# An antibody Fv against a mycobacterial excisionase-family protein

Target, an excisionase family DNA-binding protein from Mycobacteriaceae: MAKKPRTVQPGTYLSIPEVALLIGVTEFSVREMIKDGRLKAYCLGPRIVRLKRDEVESAWQPYGVAR

Starting Fv: VH: EVQLQQSGPELVKPGASVKISCKTSGYTFTLYSIYWVKQSLGKSLEWIGGNLPLVGATTYKQFFKGKATLTVDKSSSTAYMELRSLTSEDSAVYYCAREGEEDDSGLEFWGQGTSVTVSS VL: DIVMTQSQKFMSTSVGDRVSVTCKSSQNVGDKLAWYQQKPGQSPKALIYSASTRYSGVPDHFTGSGSGTDFTLTISNVQSADLAEYFCQQDKGDPSTFGGGTKLEIK

Modelled complex:
């Protein structure tokens, strides 16, 4: 397995802190989203956890569509 | 509050195995890594490896591959370290520790330690 | 492995003094450096992460500084309760490694 993912835009890999900044939440919230399946994470062991940028951006759901 | 409670002291014979438990409370077990650290008498701390249940990942320092087996039980919020084929060089205090809440934030919470004595 | 060196094994000081514990890494670790306090007969206690950030509840007379390869833990206005051994740890490289420790004695 390659040490660095071979990604082309938009498949850039982000760390948990980078995702937190990108979507405006805490790192704790990102970990909770990984736990409950709202976000998918990839790892190279417990010390390297990454999320694909395009998957994070695609995870958003519409809110308040019908009331 | 976050607490890590380790199993009690072990006095064992050479060649035996021991399994140390680290029962956690006060936080969601799966979100953070648990690491294990060895401290021999009069010596510094030595990192062994750890688990991140969130992603099902495990890592070991190379020296401890084949000596230690690190597992977790999500249902009981407990991490385990099994040490096998014990020798006098394995006599030490072993700690479990949880990483901090921020990424790369060291080992914030520590268990009380488990003394393992391997007698000949 | 990245070697962490704490060149002074023992340091002696007086209450009220300012003391600096140094730590040097064999490779650039950025700011991925933590400090721990271990009092006799106790488990380590986390003091500093990311080179300079105190954990919650850590007194502000502990300050961390440095980046790259040279790091310092400064204890200002030393208290008798600061009698302990202090360890640095890098978490940049794999495996993570600790310094050999510095024992602080209070006169």
């Amino acid at each position: 397995m390659a040490k660095k993912p071979r990604t082309v835009q938009p498949g850039t890999y982000l760390s948990i802190p980078e995702v937190a900044l990108l979507i405006g939440v805490t790192e704790f919230s990102v970990r909770e989203m990984i736990k409950d399946g709202r976000l998918k994470a990839y790892c190279l062991g417990p010390r390297i956890v990454r999320l694909k940028r395009d998957e994070v951006e695609s995870a958003w759901q519409p809110y308040g569509v019908a009331r | 509050e976050v607490q890590l409670q380790q199993s009690g002291p072990e006095l064992v014979k050479p060649g035996a195995s021991v399994k140390i438990s680290c029962k956690t409370s006060g936080y969601t077990f799966t979100l953070y890594s648990i690491y294990w650290v060895k401290q021999s008498l009069g010596k510094s701390l030595e990192w062994i490896g750890g688990n991140l249940p969130l992603v099902g990942a495990t890592t070991y320092k190379q020296f401890f591959k084949g000596k230690a087996t690190l597992t977790v039980d999500k249902s009981s919020s407990t991490a385990y370290m099994e040490l096998r084929s014990l020798t006098s060089e394995d006599s030490a205090v072993y700690y479990c520790a949880r990483e901090g809440e921020e990424d790369d934030s060291g080992l914030e919470f520590w268990g009380q330690g488990t003394s393992v004595t391997v007698s000949s | 492995d990245i070697v962490m060196t704490q060149s002074q094994k023992f340091m002696s000081t007086s209450v009220g003094d300012r003391v600096s514990v140094t730590c040097k890494s064999s490779q650039n670790v950025g700011d991925k450096l933590a400090w721990y306090q271990q009092k006799p007969g106790q488990s380590p206690k986390a003091l500093i992460y990311s080179a300079s950030t105190r954990y919650s509840g850590v007194p502000d007379h502990f300050t961390g500084s440095g980046s790259g390869t040279d790091f310092t833990l400064t204890i200002s206005n030393v208290q008798s309760a600061d009698l302990a051994e202090y360890f640095c740890q890098q978490d940049k490289g794999d495996p993570s490694t600790f310094g050999g420790g510095t024992k602080l004695e209070i006169k």

The site combined helical residues (Ile16, Pro17, Glu27, Phe28, Arg31, Glu32, Ile34 and Lys35) with a stretch of strand and loop from Ala41 to Arg50. In the starting model, CDR-H1 and CDR-H3 met the helices, CDR-H2 spanned both regions, and CDR-L3 held Arg47.

All structures and outcomes here were computed, not measured, with changes in binding inferred from how a structure predictor rated each variant's interface. Binder residues are marked VH or VL and numbered sequentially along each chain, and unmarked residues belong to the target. Each round was compared with the parent, the best design up to that point.

## CDR-H1 and CDR-H2 across the helix and loop

Round 1 combined VH Leu31Trp with VH Ser33Asp and underperformed the starting design in silico. VH Leu31 had lain against Phe28, Arg31, Glu32 and Lys35, with a backbone hydrogen bond to Arg31, while VH Ser33 only grazed Pro46. The variant could not be placed reliably. The bulky indole or the new charge may have interfered, but their effects could not be separated.

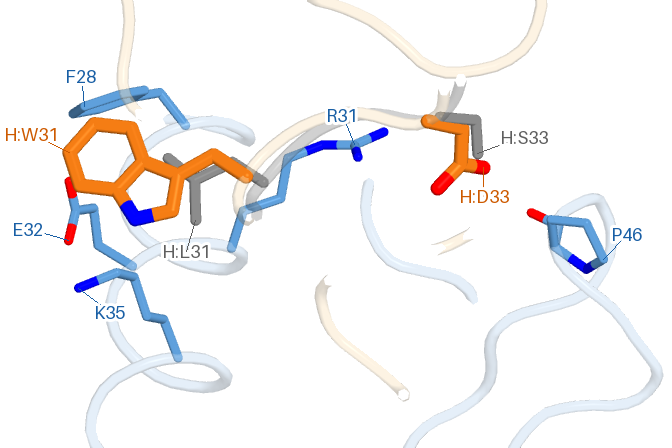
VH Leu31Trp and VH Ser33Asp overlaid on the parent's pose near Phe28, Arg31, Glu32, Lys35 and Pro46, with old side chains gray, new ones orange and target residues blue. In every panel, a dashed line is a polar contact in that particular model; the description keeps to bonds found in a majority of the models.

Round 2, VH Val55Thr, also underperformed. The valine had rested against Cys43, and the variant had no dependable binding geometry. Threonine has nearly the same shape but trades a methyl for a hydroxyl, which suggested that this contact preferred a nonpolar surface.

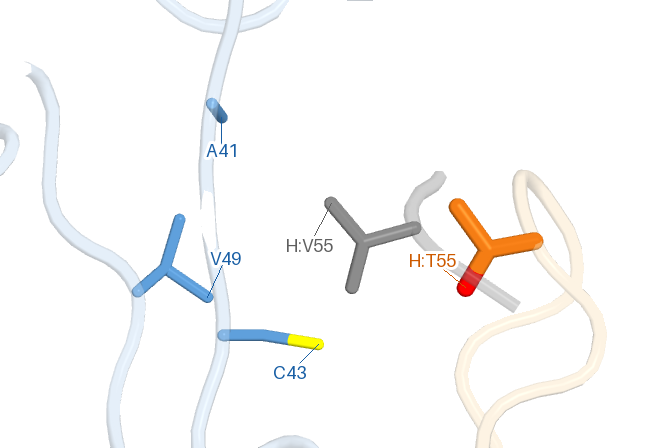
VH Val55Thr overlaid on the parent's pose, with Ala41, Cys43 and Val49.

In round 3, VH Tyr35Ile and VH Ala57Leu together fell short of the parent. The tyrosine had supported Arg47, and the alanine had sat against Gly45 and Pro46. The model settled on no clear arrangement, so losing the ring and crowding the loop both remained possible causes.

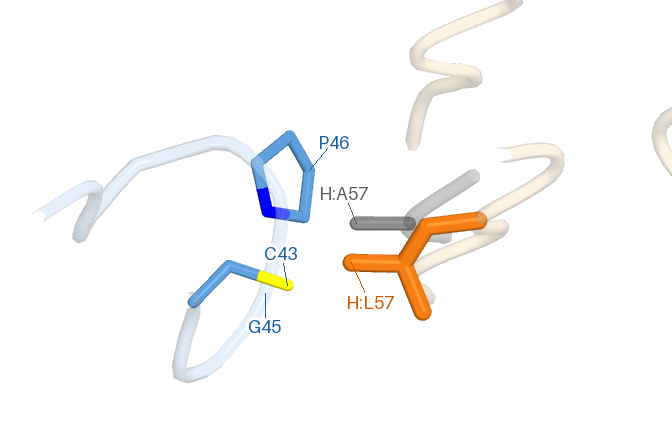
VH Ala57Leu overlaid on the parent's pose, with Cys43, Gly45 and Pro46.

Round 4 tested VH Ala57Ser alone, and it underperformed in silico. Its placement was again uncertain. Gly45 and Pro46 have no polar side chains to pair with a hydroxyl, so the small nonpolar alanine may have suited them better.

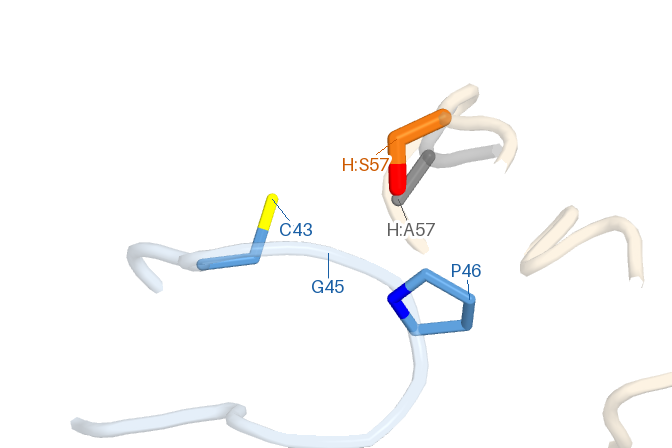
VH Ala57Ser overlaid on the parent's pose, with Cys43, Gly45 and Pro46.

## CDR-L3 and CDR-H3, from Arg47 to Glu27

VL Ser96Gly, in round 5, performed about level with the parent and was not kept. The serine had only brushed Arg47, consistent with a minor role, although the variant's model was too uncertain to show what glycine did.

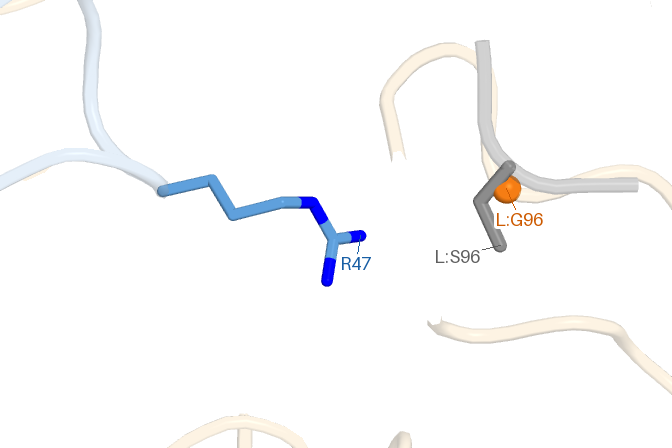
VL Ser96Gly beside Arg47.

Round 6 introduced VH Asp103Tyr, which outperformed the parent in silico and replaced it. The aspartate had touched Pro17, hydrogen-bonded to Glu27 through its backbone and formed a salt bridge with Arg31. Tyrosine kept the Pro17 and Glu27 contacts but gave up the salt bridge, while VH Val55 gained contact with Val49. An aromatic ring beside the proline was apparently worth more than the charge pair, perhaps because VH Glu99 already paired with Arg31.

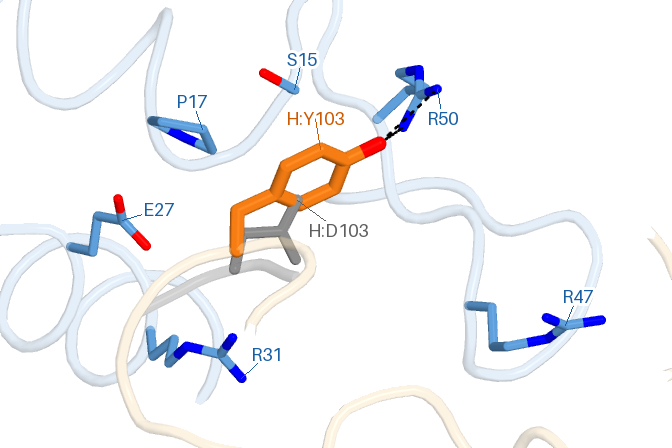
VH Asp103Tyr with Ser15, Pro17, Glu27, Arg31, Arg47 and Arg50.

Next door, VH Glu102His outperformed that new parent in round 7 and was carried forward. The glutamate had made only marginal contact with Glu27, a like charge. Histidine lay against Pro17 and Glu27 and hydrogen-bonded to the latter, plausibly turning a repulsion into an attraction. VH Tyr103 now also reached Ile16 and hydrogen-bonded to the backbone of Arg47 and Val49, although VH Val55 lost Val49.

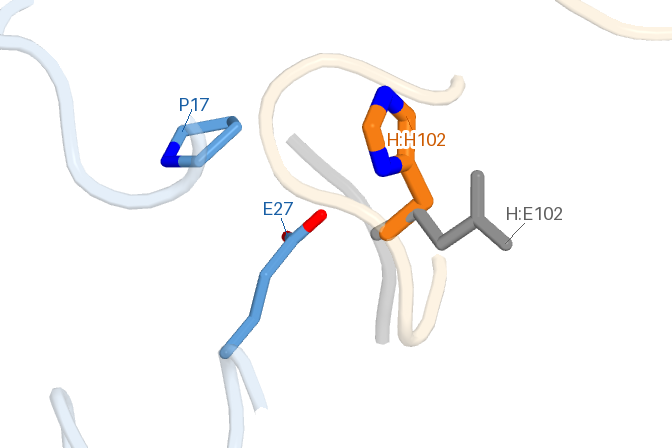
VH Glu102His with Pro17 and Glu27.

## Side chains around Arg47, Arg31 and the strands

Round 8 made VH Tyr35Gln, which underperformed by a wide margin. Where tyrosine had pressed against Arg47, glutamine scarcely reached it, and renewed contact between VH Val55 and Val49 did not compensate. An aromatic ring offers arginine a broad, flat surface that a flexible amide probably could not supply.

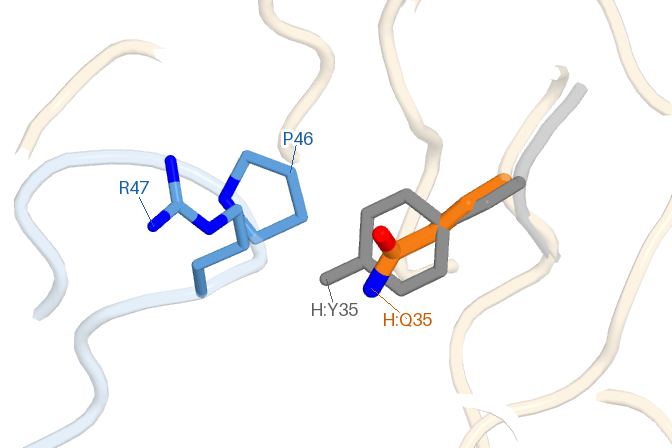
VH Tyr35Gln with Pro46 and Arg47.

Round 9 paired VH Leu31Glu with VH Leu54Trp, and the variant fell far below the parent in silico. Both leucines had covered the helix, with VH Leu54 against Arg31, Ile34 and Lys35. No trustworthy complex emerged. Glutamate may have been repelled by Glu32, or tryptophan may have been too large, but neither was isolated.

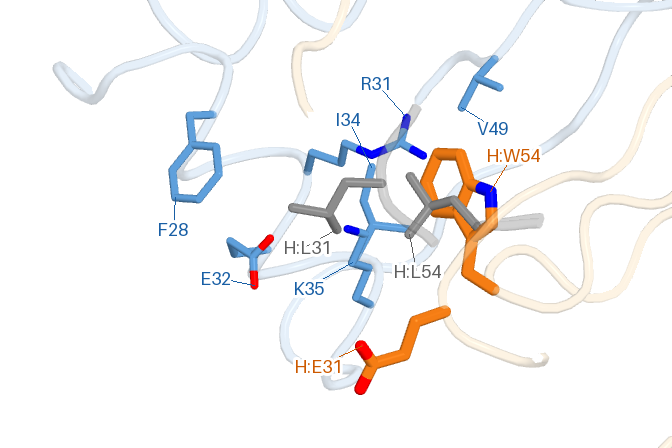
VH Leu54Trp and VH Leu31Glu with Phe28, Arg31, Glu32, Ile34, Lys35 and Val49.

The round 10 pair, VH Val55Tyr and VH Thr59Val, underperformed. The new tyrosine kept the Cys43 contact and hydrogen-bonded to the backbone of Ala41, while the new valine touched Pro46 as threonine had. Further hydrogen bonds appeared, from VH Thr28 to Lys35 and from VH Ser33 and VH Tyr35 to the Pro46 backbone. However, VH Leu31 lost Phe28 and Glu32, and VH Leu54 lost Arg31. The added hydrogen bonds seemed a poor exchange for that helix packing.

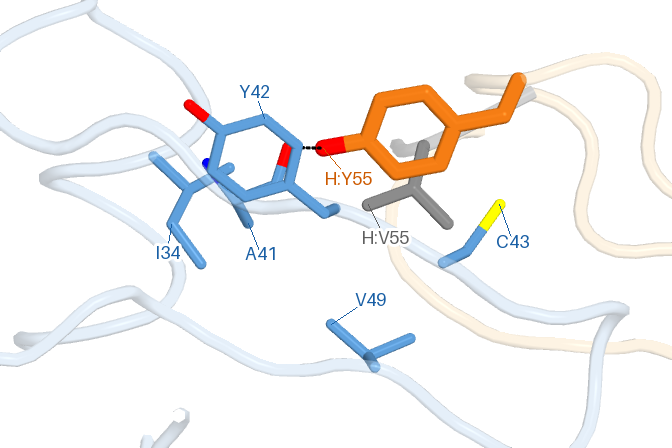
VH Val55Tyr with Ile34, Ala41, Tyr42, Cys43 and Val49.

Round 11 restored the starting residue with VH Tyr103Asp and underperformed the parent. Tyrosine had contacted Ile16, Pro17 and Val49, with hydrogen bonds to Arg50 and to the backbone of Arg47 and Val49. Aspartate kept only Pro17 and the backbone bond to Glu27, without recovering its Arg31 salt bridge. VH His102 also lost Pro17, though VH Val55 regained Val49. The shorter side chain apparently could not bridge helix and strand.

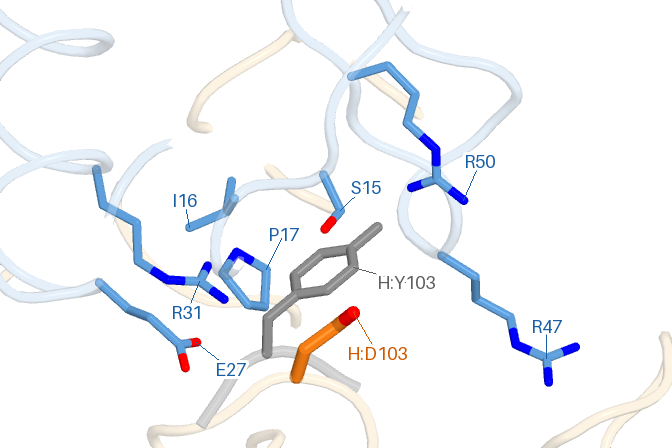
VH Tyr103Asp with Ser15, Ile16, Pro17, Glu27, Arg31, Arg47 and Arg50.

In round 12, VH Thr30Asp with VH Leu52Ile outperformed the parent in silico, and both were kept. The aspartate settled against Lys35, which threonine had hardly reached. Their charges were complementary, though no salt bridge was seen. The isoleucine contacted Arg47 where leucine had contacted Pro46. VH Val55 spread onto Ala41, Tyr42 and Val49, while VH Leu54 left Lys35 and VH Ala57 left Gly45 and Pro46. A reseated CDR-H2 may have helped, but neither substitution could be credited alone.

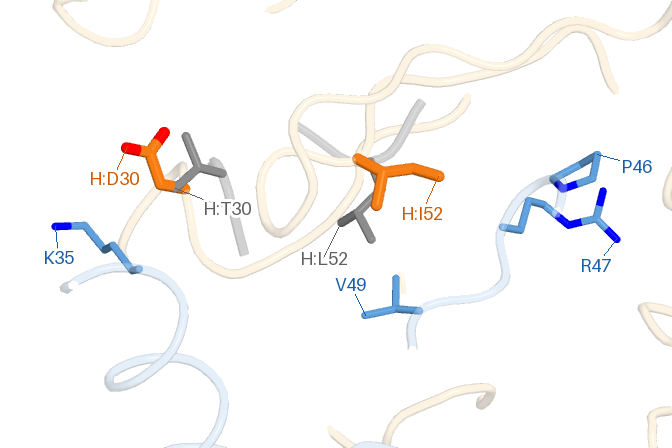
VH Leu52Ile and VH Thr30Asp with Lys35, Pro46, Arg47 and Val49.

## The helical face and the CDR-H3 contacts

Round 13, VH Leu31Arg, underperformed heavily. Leucine had fitted among Phe28, Arg31, Glu32 and Lys35, whereas the arginine variant had no well-defined position on the target. Although Glu32 was a potential partner, arginine also brought positive charge near Arg31 and Lys35. With rounds 1 and 9, this suggested a preference for a medium-sized nonpolar side chain.

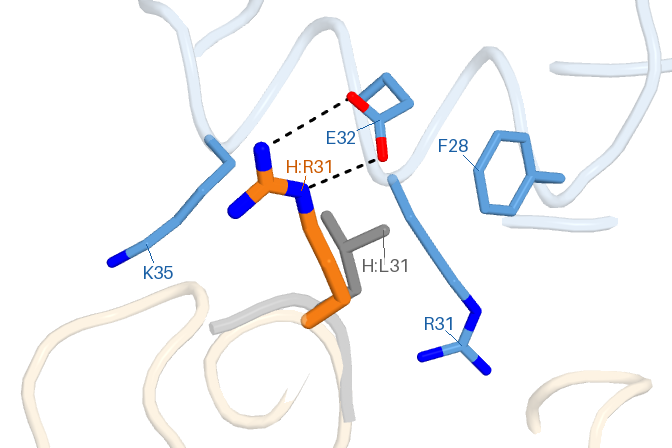
VH Leu31Arg with Phe28, Arg31, Glu32 and Lys35.

VH Leu54Arg likewise fell far short of the parent in round 14. The leucine had lain against Arg31 and Ile34, and the variant could not be modelled with confidence. A long cation was probably a poor match for a nonpolar patch bordered by positive charge.

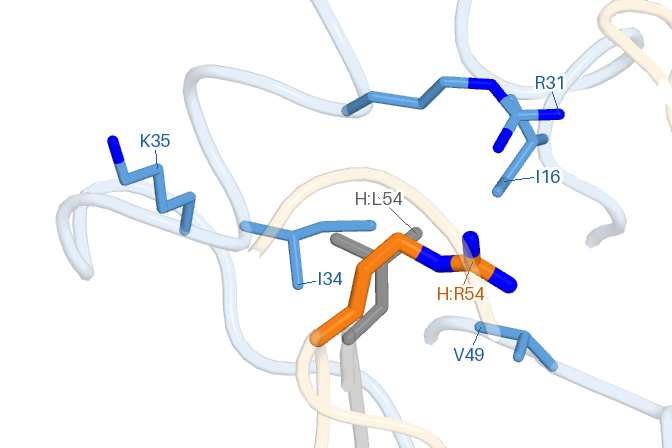
VH Leu54Arg with Ile16, Arg31, Ile34, Lys35 and Val49.

Round 15 made VH Tyr32Asn, and it underperformed sharply in silico. The tyrosine had lain along Arg31, which asparagine only skimmed. A new backbone hydrogen bond from VH Glu101 to Arg31 did not make up the difference. As at Arg47, an arginine seemed to benefit from an aromatic neighbour.

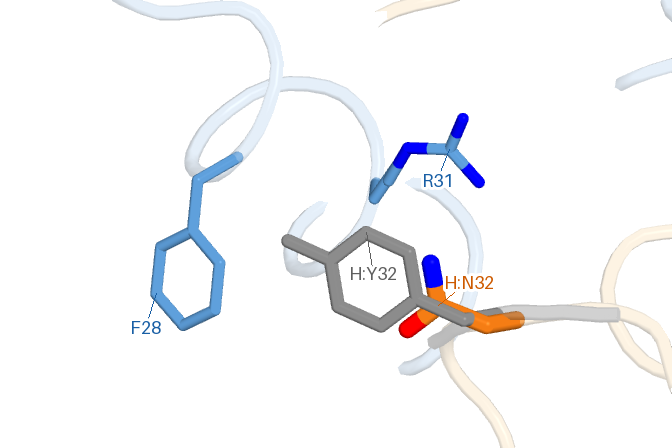
VH Tyr32Asn with Phe28 and Arg31.

Round 16 repeated VH Tyr103Asp on the updated parent, this time underperforming by a large margin. The tyrosine's network across helix and strand disappeared, leaving aspartate in faint contact with Pro17 and Glu27. Arg47 lost its bonds to VL Gly93 and VL Asp94, and Lys35 lost VH Thr28. A salt bridge from VH Asp30 to Lys35 and new Arg47 contacts from VH Ser105 and VL Asp91 did not offset this. The tyrosine thus seemed to steady the wider interface as well.

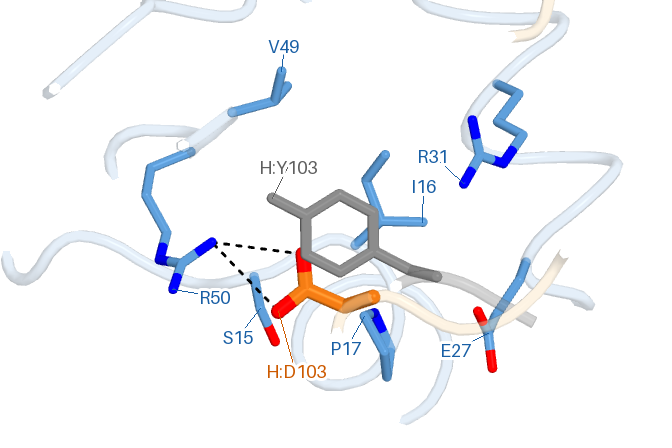
VH Tyr103Asp with Ser15, Ile16, Pro17, Glu27, Arg31, Val49 and Arg50.

In round 17, VH His102Tyr underperformed the parent. Tyrosine still touched Glu27 but lost histidine's hydrogen bond to it and the contact with Pro17. An aromatic ring alone was apparently not enough, and the compact imidazole probably placed its donor better.

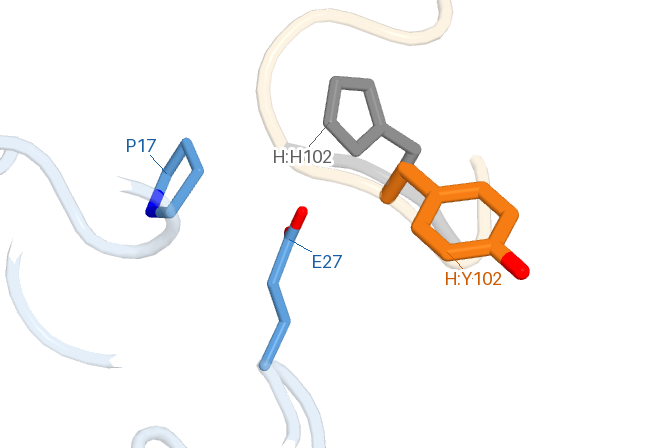
VH His102Tyr with Pro17 and Glu27.

Round 18, VH Tyr32Asp, came out far below the parent in silico. Aspartate could in principle have paired with Arg31, against which the tyrosine had rested, but no reliable complex was predicted. Together with round 15, this suggested that the ring's surface mattered more than polarity or opposite charge.

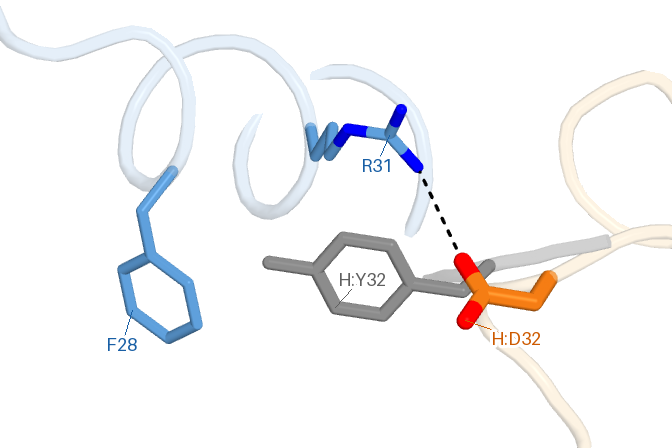
VH Tyr32Asp with Phe28 and Arg31.

## The assembled interface

The best design came from round 12 and carried VH Thr30Asp, VH Leu52Ile, VH Glu102His and VH Asp103Tyr. It far outperformed the starting Fv in silico, although its predicted interface was only moderately confident.

Final Fv: VH: EVQLQQSGPELVKPGASVKISCKTSGYTFDLYSIYWVKQSLGKSLEWIGGNIPLVGATTYKQFFKGKATLTVDKSSSTAYMELRSLTSEDSAVYYCAREGEHYDSGLEFWGQGTSVTVSS VL: DIVMTQSQKFMSTSVGDRVSVTCKSSQNVGDKLAWYQQKPGQSPKALIYSASTRYSGVPDHFTGSGSGTDFTLTISNVQSADLAEYFCQQDKGDPSTFGGGTKLEIK

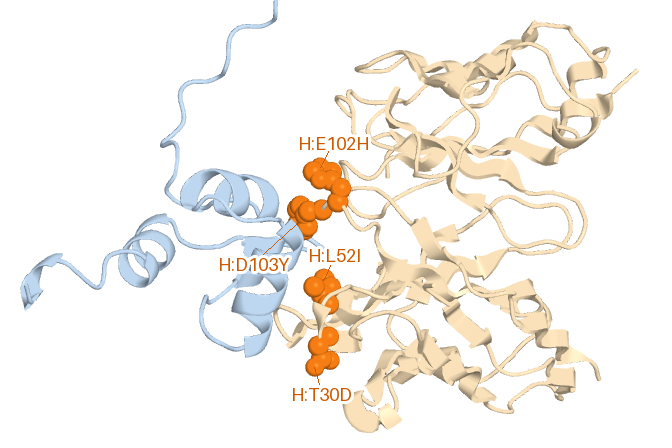
The whole final complex, with the target pale blue, the binder pale orange and side chains that differ from the start as orange spheres.

## What the target wanted from a binder

The predictions favored an aromatic ring against each of the central arginines, with VH Tyr32 at Arg31 and VH Tyr35, alongside VH Trp47, at Arg47. Salt bridges came from VH Glu99 to Arg31 and from VL Asp91 and VL Asp94 to Arg47, though these positions were never varied. In CDR-H3, the models preferred VH Tyr103 to link Ile16 and Pro17 with the strand around Val49, and the compact donor VH His102 to face Glu27.

Modest nonpolar side chains fared best at VH Leu31 and VH Leu54 on the helix, and at VH Val55 near Cys43. VH Asp30 beside Lys35 and VH Ile52 beside Arg47 were supported only as a pair.

The predictions argued against replacing the tyrosines at VH 32, 35 and 103 with smaller polar residues, putting arginine in place of either helix-facing leucine, or adding a hydroxyl at VH 55 or 57. Bulkier residues at VH 31, 54, 55 and 57 also fared poorly, with the tryptophan, tyrosine and leucine replacements tested only in pairs. Above all, the models did not favor giving up close packing for a possible salt bridge or extra hydrogen bonds.